# Editing a nanobody against a DUF1699 protein

The target was a DUF1699 domain-containing protein from Methanococcales. The site spanned two helices and their adjoining loops, where hydrophobic side chains lay among charged ones and exposed backbone.

Target sequence: MIEVRGKSPKEIIEKLENMDLKGEDEIYINTELSKDLIIYLLENTNINTIYLPPSKYKRTKEKLINALKEIGLTVKPLKVKVGRPSKNREIVAKYMDKKPWEISKITGLNLKTVEYHYYKIRNESRCKNQQ

Starting nanobody: QVQLQESGGGLVQAGGSLRLSCTVSGRDENPPVTGWFRQAAGKGREFVAAMNWNYGRTYHTDSVKGRFTISKDSAKNTMYLQMNSLKPEDTAVYYCAHFDLRPFLDGKIPYGNWGQGTQVTVSS

Predicted starting complex, target first:
């Protein structure tokens, strides 16, 4: 599951435009859905499931959720702990051949979050390779 | 100046199969979606399935998932709807359309170019 965070649906779109989503079918988004964001996902990705924070999900019109399901795009609530998503390490680990700022652009994670996981993973790899 | 020509409709017994074709001439990239709607007697048009020409993503309504398959032949500008395990409830006029997804999100019939329709009748 790809996790993309931003201040607005427009910022989410901007991040997605710089990402390779080939082979990804599930996404978490921390903002409300906009029609532009939905159309972007439908036309440029194979994403079939969108996870939203419960509060954003509750504010999404049921008519929109039903229309999206009818065309193969499922919207579900997902509570993610603030400041410590359990999957950020796994996401960063996929791109260890890239620089932290590139990883931040690709994944939509904040640069500081990426740097924390990137260097933690690199340090662990150096310890394992001492043999 | 998109023009749509449907073919492949007809009469079939329940449990049977039918393949619809839609040839799209004058197609452009915007909107990039061609698909099928159907209208049973006394009802409004409802979405069935569609395909994105540029990305290859498919869209299906829940009632036809697993039974209907949409595909394309880009060299022939033709989209196909393979309909398997047909039920009497699938009886309708099937319309091919080249349309914009945005009005669909508002629960509206998409504006776009429509074919004349082809009758599919499923007998029990």
């Amino acid at each position: 599951m790809i996790e993309v965070r931003g201040k607005s649906p427009k910022e989410i779109i901007e991040k997605l435009e710089n990402m390779d989503l080939k082979g990804e079918d599930e996404i978490y988004i921390n903002t409300e859905l906009s029609k532009d964001l939905i159309i972007y996902l439908l036309e440029n990705t194979n994403i079939n499931t969108i996870y939203l924070p419960p509060s954003k999900y509750k504010r999404t019109k049921e008519k929109l959720i039903n229309a999206l399901k009818e065309i193969g795009l499922t919207v579900k609530p997902l509570k993610v702990k603030v400041g410590r998503p359990s999957k950020n390490r796994e996401i960063v680990a996929k791109y260890m051949d890239k620089k932290p700022w590139e990883i931040s652009k690709i994944t939509g994670l904040n640069l500081k979050t990426v740097e924390y996981h990137y260097y933690k993973i690199r340090n662990e790899s150096r310890c394992k390779n001492q043999q | 100046q998109v023009q749509l020509q449907e073919s492949g409709g007809g009469l079939v017994q329940a449990g049977g199969s039918l393949r619809l074709s839609c040839t799209v001439s004058g197609r452009d990239e915007n909107p990039p979606v061609t698909g099928w709607f159907r209208q049973a007697a006394g009802k409004g048009r409802e979405f069935v399935a569609a395909m994105n020409w540029n990305y290859g993503r498919t869209y299906h309504t829940d009632s036809v998932k697993g039974r209907f398959t949409i595909s394309k032949d880009s060299a022939k500008n033709t989209m196909y709807l393979q309909m398997n395990s047909l039920k009497p409830e699938d009886t309708a006029v099937y319309y091919c359309a080249h349309f914009d997804l945005r009005p669909f999100l508002d629960g509206k019939i998409p504006y776009g170019n429509w074919g004349q329709g082809t009758q599919v009748t499923v007998s029990s």

All structures and effects on binding here are a model's informed guesses, not measurements. Nanobody numbering is sequential, and each design was compared with its parent, the best design up to that point.

## 1. Y55L + L101S

The binder's Y55, in CDR2, lay against target N44, T45 and N46, while L101, in CDR3, touched target L42. According to the prediction, the edits made the binder far worse at holding the target. No reliable pose emerged. Both side chains shrank, and serine probably covered L42 poorly, but either edit could have been responsible.

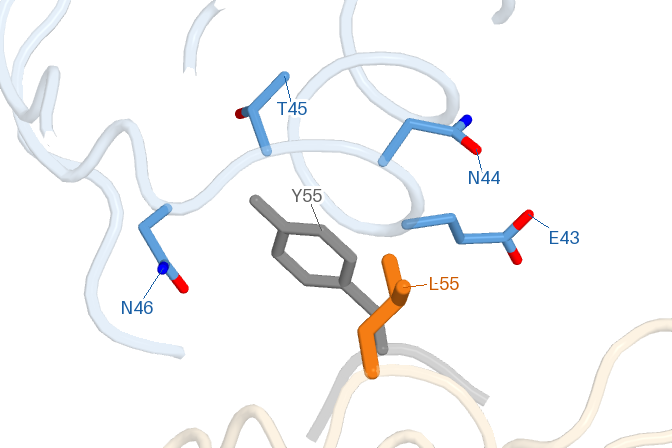
Y55L overlaid on the parent's pose near target E43 to N46, with the old side chain gray, the new one orange and target residues blue. The close-ups each come from a single predicted structure, whose polar contacts are dashed; the discussion ignores those that don't recur across predictions.

## 2. R57K + Y59S

In CDR2, R57 hydrogen-bonded to the backbone of target L41, T45 and I47 and touched L42. Y59 bonded to the L42 backbone and rested on L42 and I71. In simulations, this variant was predicted to bind far less favorably than the parent, and its placement was uncertain. Lysine keeps the charge but lacks arginine's broad fan of hydrogen-bond donors, and serine lacks tyrosine's reach. Either loss could have mattered.

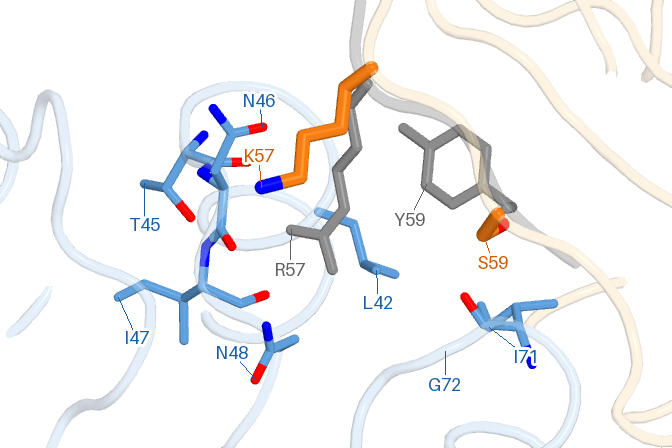
R57K + Y59S overlaid on the parent's pose near target L42, T45, I47 and I71.

## 3. R57W + R102Q

Here the backbone-binding R57 changed along with CDR3's R102, which formed a salt bridge with target D36. One would expect this variant to bind far more weakly than the parent. The model could not place it confidently. Tryptophan probably could not reproduce arginine's hydrogen bonds, and neutral glutamine cannot form a salt bridge.

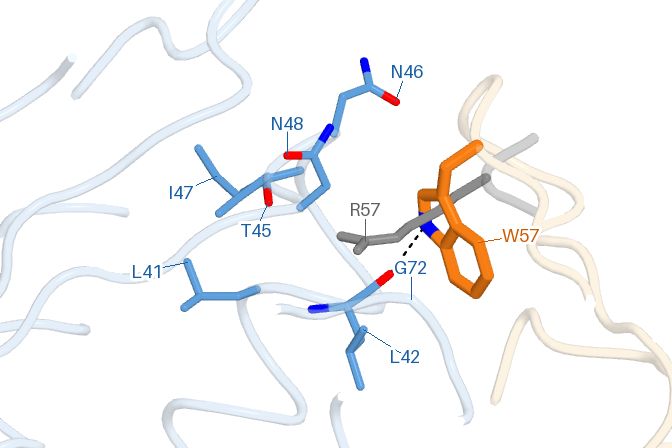
R57W beside target L41, L42, T45 and I47.

## 4. R57H + Y59F

These edits replaced both R57 and Y59, whose side chains bonded to the target backbone around L42. The binder was predicted to be worse at holding the target. H57 still bonded to the T45 and I47 backbone, but not to L41. F59 stayed on L42 and I71 but had no hydroxyl to bond with, and binder T61 lost its backbone bond to target E70. The thinner hydrogen-bond network plausibly explained the decline.

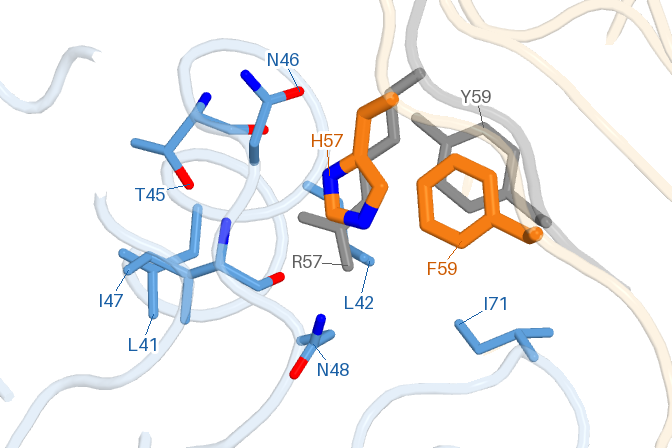
R57H + Y59F among target L41, L42, T45, I47 and I71.

## 5. L101V + G107D

Binder L101 touched target L42, whereas G107, also in CDR3, had no consistent contact. The simulated variant was predicted to bind far less favorably than the parent and had no trustworthy pose. Valine may have been too short to cover L42, or replacing the flexible glycine may have strained the loop.

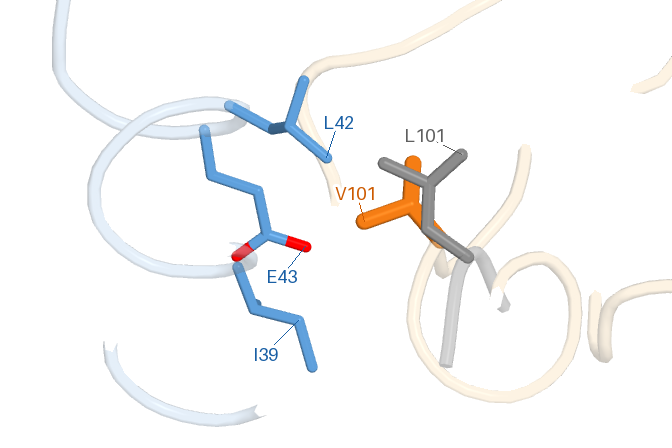
L101V near target I39, L42 and E43.

## 6. L101W + I109R

Binder L101 again changed from its position against target L42, this time with CDR3's I109, which had no lasting contact. One would expect tighter binding than the parent's, and both edits were carried forward. W101 spread across target I39, L42, E43 and I71, and R109 formed a salt bridge with E70. Framework F47 also gained contact with E70, although T61 lost its backbone bond there. Fuller hydrophobic coverage and the new charge pair may both have helped.

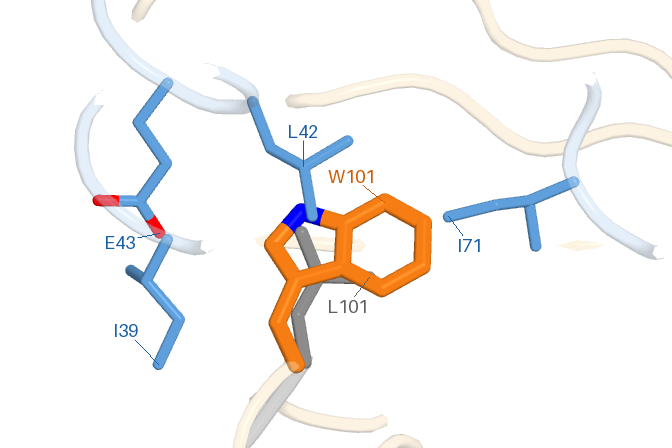
L101W against target I39, L42, E43 and I71.

## 7. Y55N + P103D

In the new parent, Y55 leaned on target E43, and CDR3's P103 had no regular partner. According to the prediction, these edits made the binder better at holding the target, so both were kept. N55 hydrogen-bonded to the E43 backbone, while D103 made no stable contact. Binder K65 reached the backbone of target G72 and Y59 regained I71, though W101 left I39. A small polar residue seemed to suit the exposed backbone, but D103 could have contributed through the loop's shape.

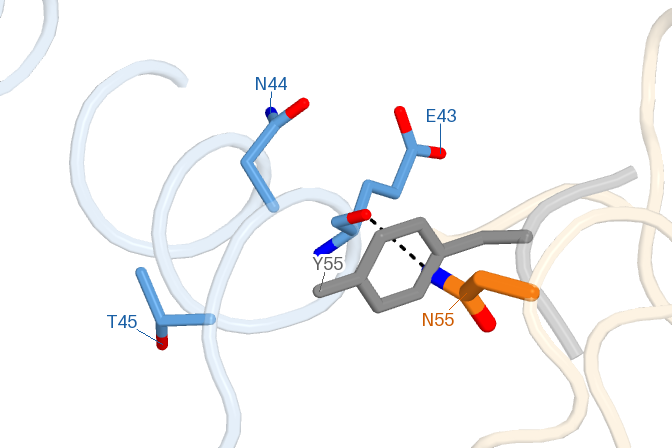
Y55N beside target E43, N44 and T45.

## 8. Y59H + F104N

Binder Y59 bonded to the target's L42 backbone and covered L42 and I71, while F104, in CDR3, lay on A67, E70 and I71. In simulations, the variant's computed binding was far less favorable than the parent's, with no dependable pose. Smaller, more polar side chains presumably left the hydrophobic surface around I71 poorly covered.

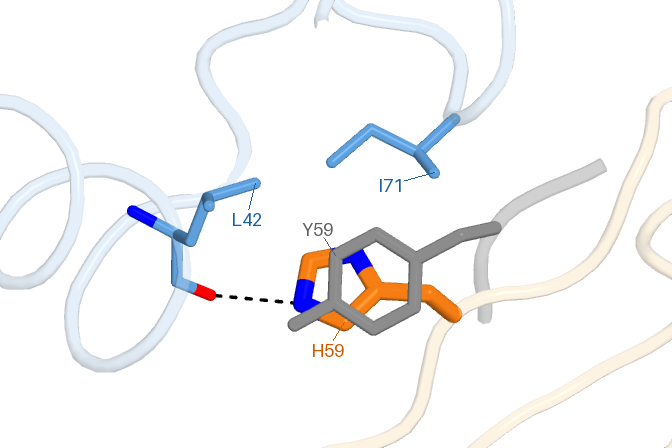
Y59H near target L42 and I71.

## 9. F104V + D106Y

Binder F104 covered target A67, E70 and I71, and nearby D106 formed a salt bridge with K35. One would expect this variant to bind far more weakly than the parent. V104 lost steady contact with the target, and Y106 touched K35 and L64 without pairing charges. Binder D100 also came close to the like-charged target E43. Losing both the aromatic cover and the salt bridge was the likely cost.

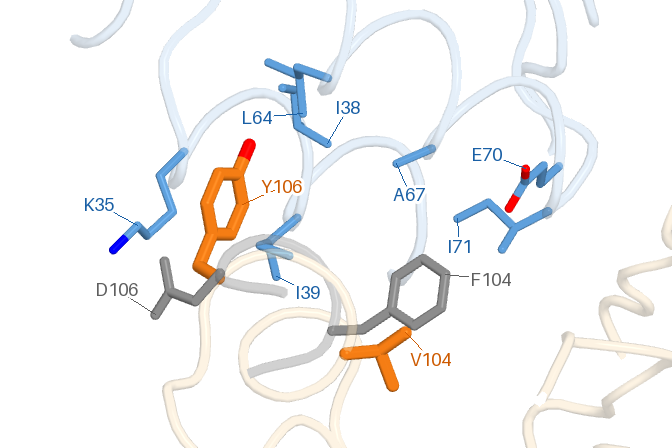
F104V + D106Y near target K35, L64, A67, E70 and I71.

## 10. P110S + G112F

Neither P110 nor G112, late in CDR3, touched the target consistently. The pair was predicted to make the binder better at holding the target and was carried forward. S110 and F112 made no steady contacts either, so the interface did not explain the gain. An effect on the loop's conformation was possible.

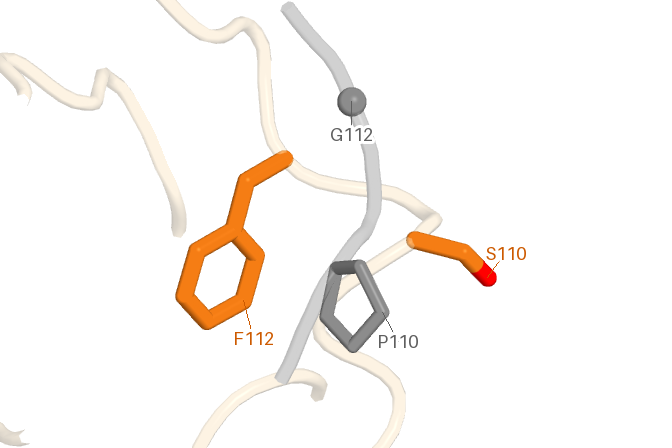
P110S + G112F, with no target residue close enough to draw.

## 11. W101N + R102N

Binder W101 covered target L42, E43 and I71. R102 paired with D36 and touched I39, though it sat near the like-charged K35. The simulated variant was predicted to bind far less favorably than the parent. It adopted a different pose, with N101 against K35 and N102 lacking a stable partner. Removing hydrophobic bulk and a charge pair together probably unseated CDR3.

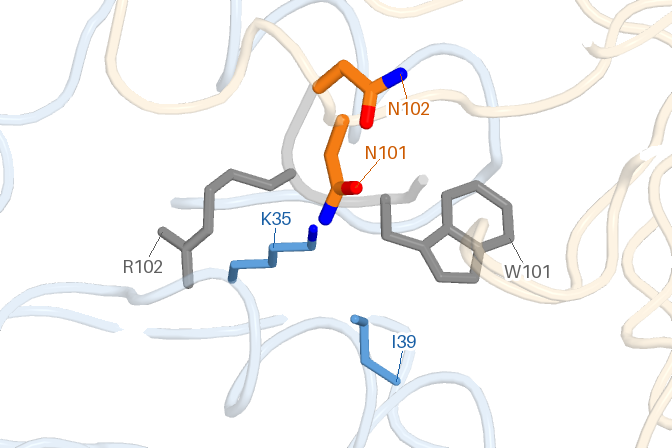
W101N + R102N near target K35 and I39, with the parent overlaid on the new pose.

## 12. R102L + D106F

Binder R102 and D106 formed salt bridges with target D36 and K35, respectively. One would expect the variant to bind more weakly than the parent. L102 and F106 both rested against K35, the salt bridges were gone, and binder K65 lost target G72. Nonpolar contact apparently could not replace complementary charges here.

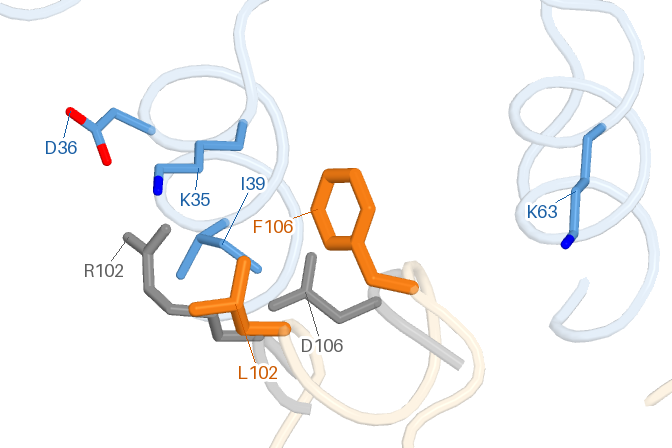
R102L + D106F near target K35, D36, I39 and K63.

## 13. R57I + D106Y

In this parent, R57 bonded to the backbone of target L41, L42, T45 and I47, and also to N48, while D106 paired with K35. According to the prediction, the edits made the binder worse at holding the target. I57 merely touched N44 and T45, and Y106 lay against K35. A new salt bridge from binder D62 to target K69 apparently did not offset the lost polar interactions.

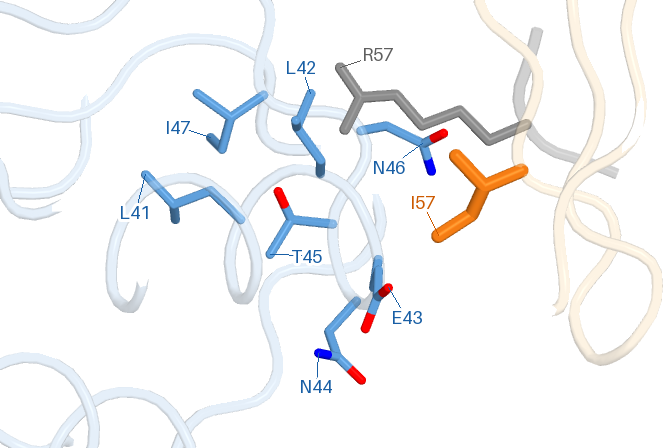
R57I beside the target stretch from L41 to I47.

## 14. R57Q + L105F

Binder R57 held its hydrogen-bond network, and CDR3's L105 nestled among target K35, I38, I39 and L64. In simulations, the variant was predicted to bind less favorably than the parent. Q57 only touched N46. F105 kept K35 and I38 but traded I39 and L64 for L42, A67 and L68. The missing arginine bonds could have accounted for the decline, leaving phenylalanine's own effect unclear.

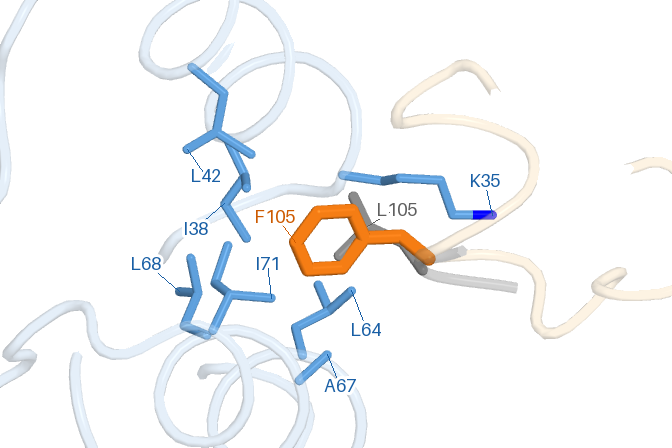
L105F among target K35, I38, L42, L64, A67, L68 and I71.

## 15. D100T + Y111L

CDR3's D100 and Y111 had no persistent target contacts. One would expect this variant to bind about as tightly as the parent, which was retained. T100 and L111 also stayed clear of the target, consistent with the unchanged result.

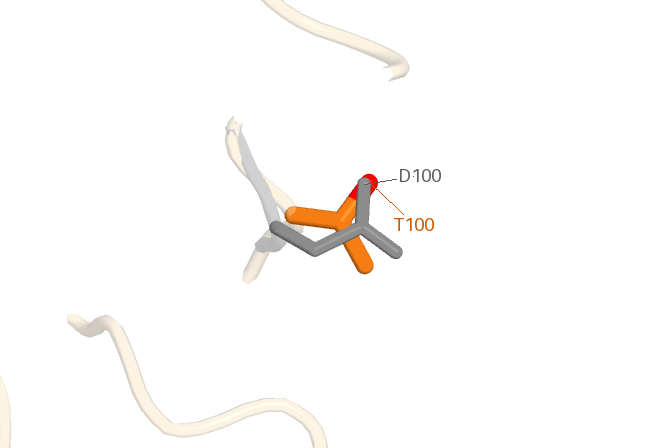
D100T, with no target residue close enough to draw.

## What the target wants from a binder

Design 10 was the best overall, carrying Y55N + L101W + P103D + I109R + P110S + G112F. It had a confidently modelled interface and was predicted to bind far better than the starting nanobody.

Final nanobody: QVQLQESGGGLVQAGGSLRLSCTVSGRDENPPVTGWFRQAAGKGREFVAAMNWNNGRTYHTDSVKGRFTISKDSAKNTMYLQMNSLKPEDTAVYYCAHFDWRDFLDGKRSYFNWGQGTQVTVSS

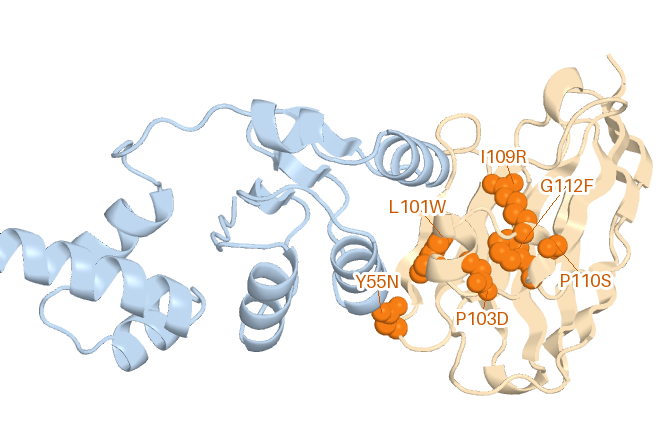
The final complex, with the target pale blue, the binder pale orange and side chains changed from the start as orange spheres.

Edits always came in pairs, so preferences at single positions are inferences. In CDR2, the predictions favor side chains that hydrogen-bond to the target's backbone: arginine at 57 for the L41 to I47 stretch, tyrosine at 59 for L42, and asparagine at 55 for E43.

In CDR3, they favor large hydrophobic residues, with W101 over target L42 and I71, F104 over A67 and I71, and L105 against I38, I39 and L64. Around that core they favor complementary charges: binder R102 with target D36, D106 with K35, and R109 with E70. They also favor keeping S110 and F112, for reasons the contacts do not reveal.

The predictions argue against replacing binder R57 or Y59, even conservatively, shrinking the side chains at 101 or 104, or neutralizing 102 or 106. Every design containing such an edit was predicted to bind worse than its parent.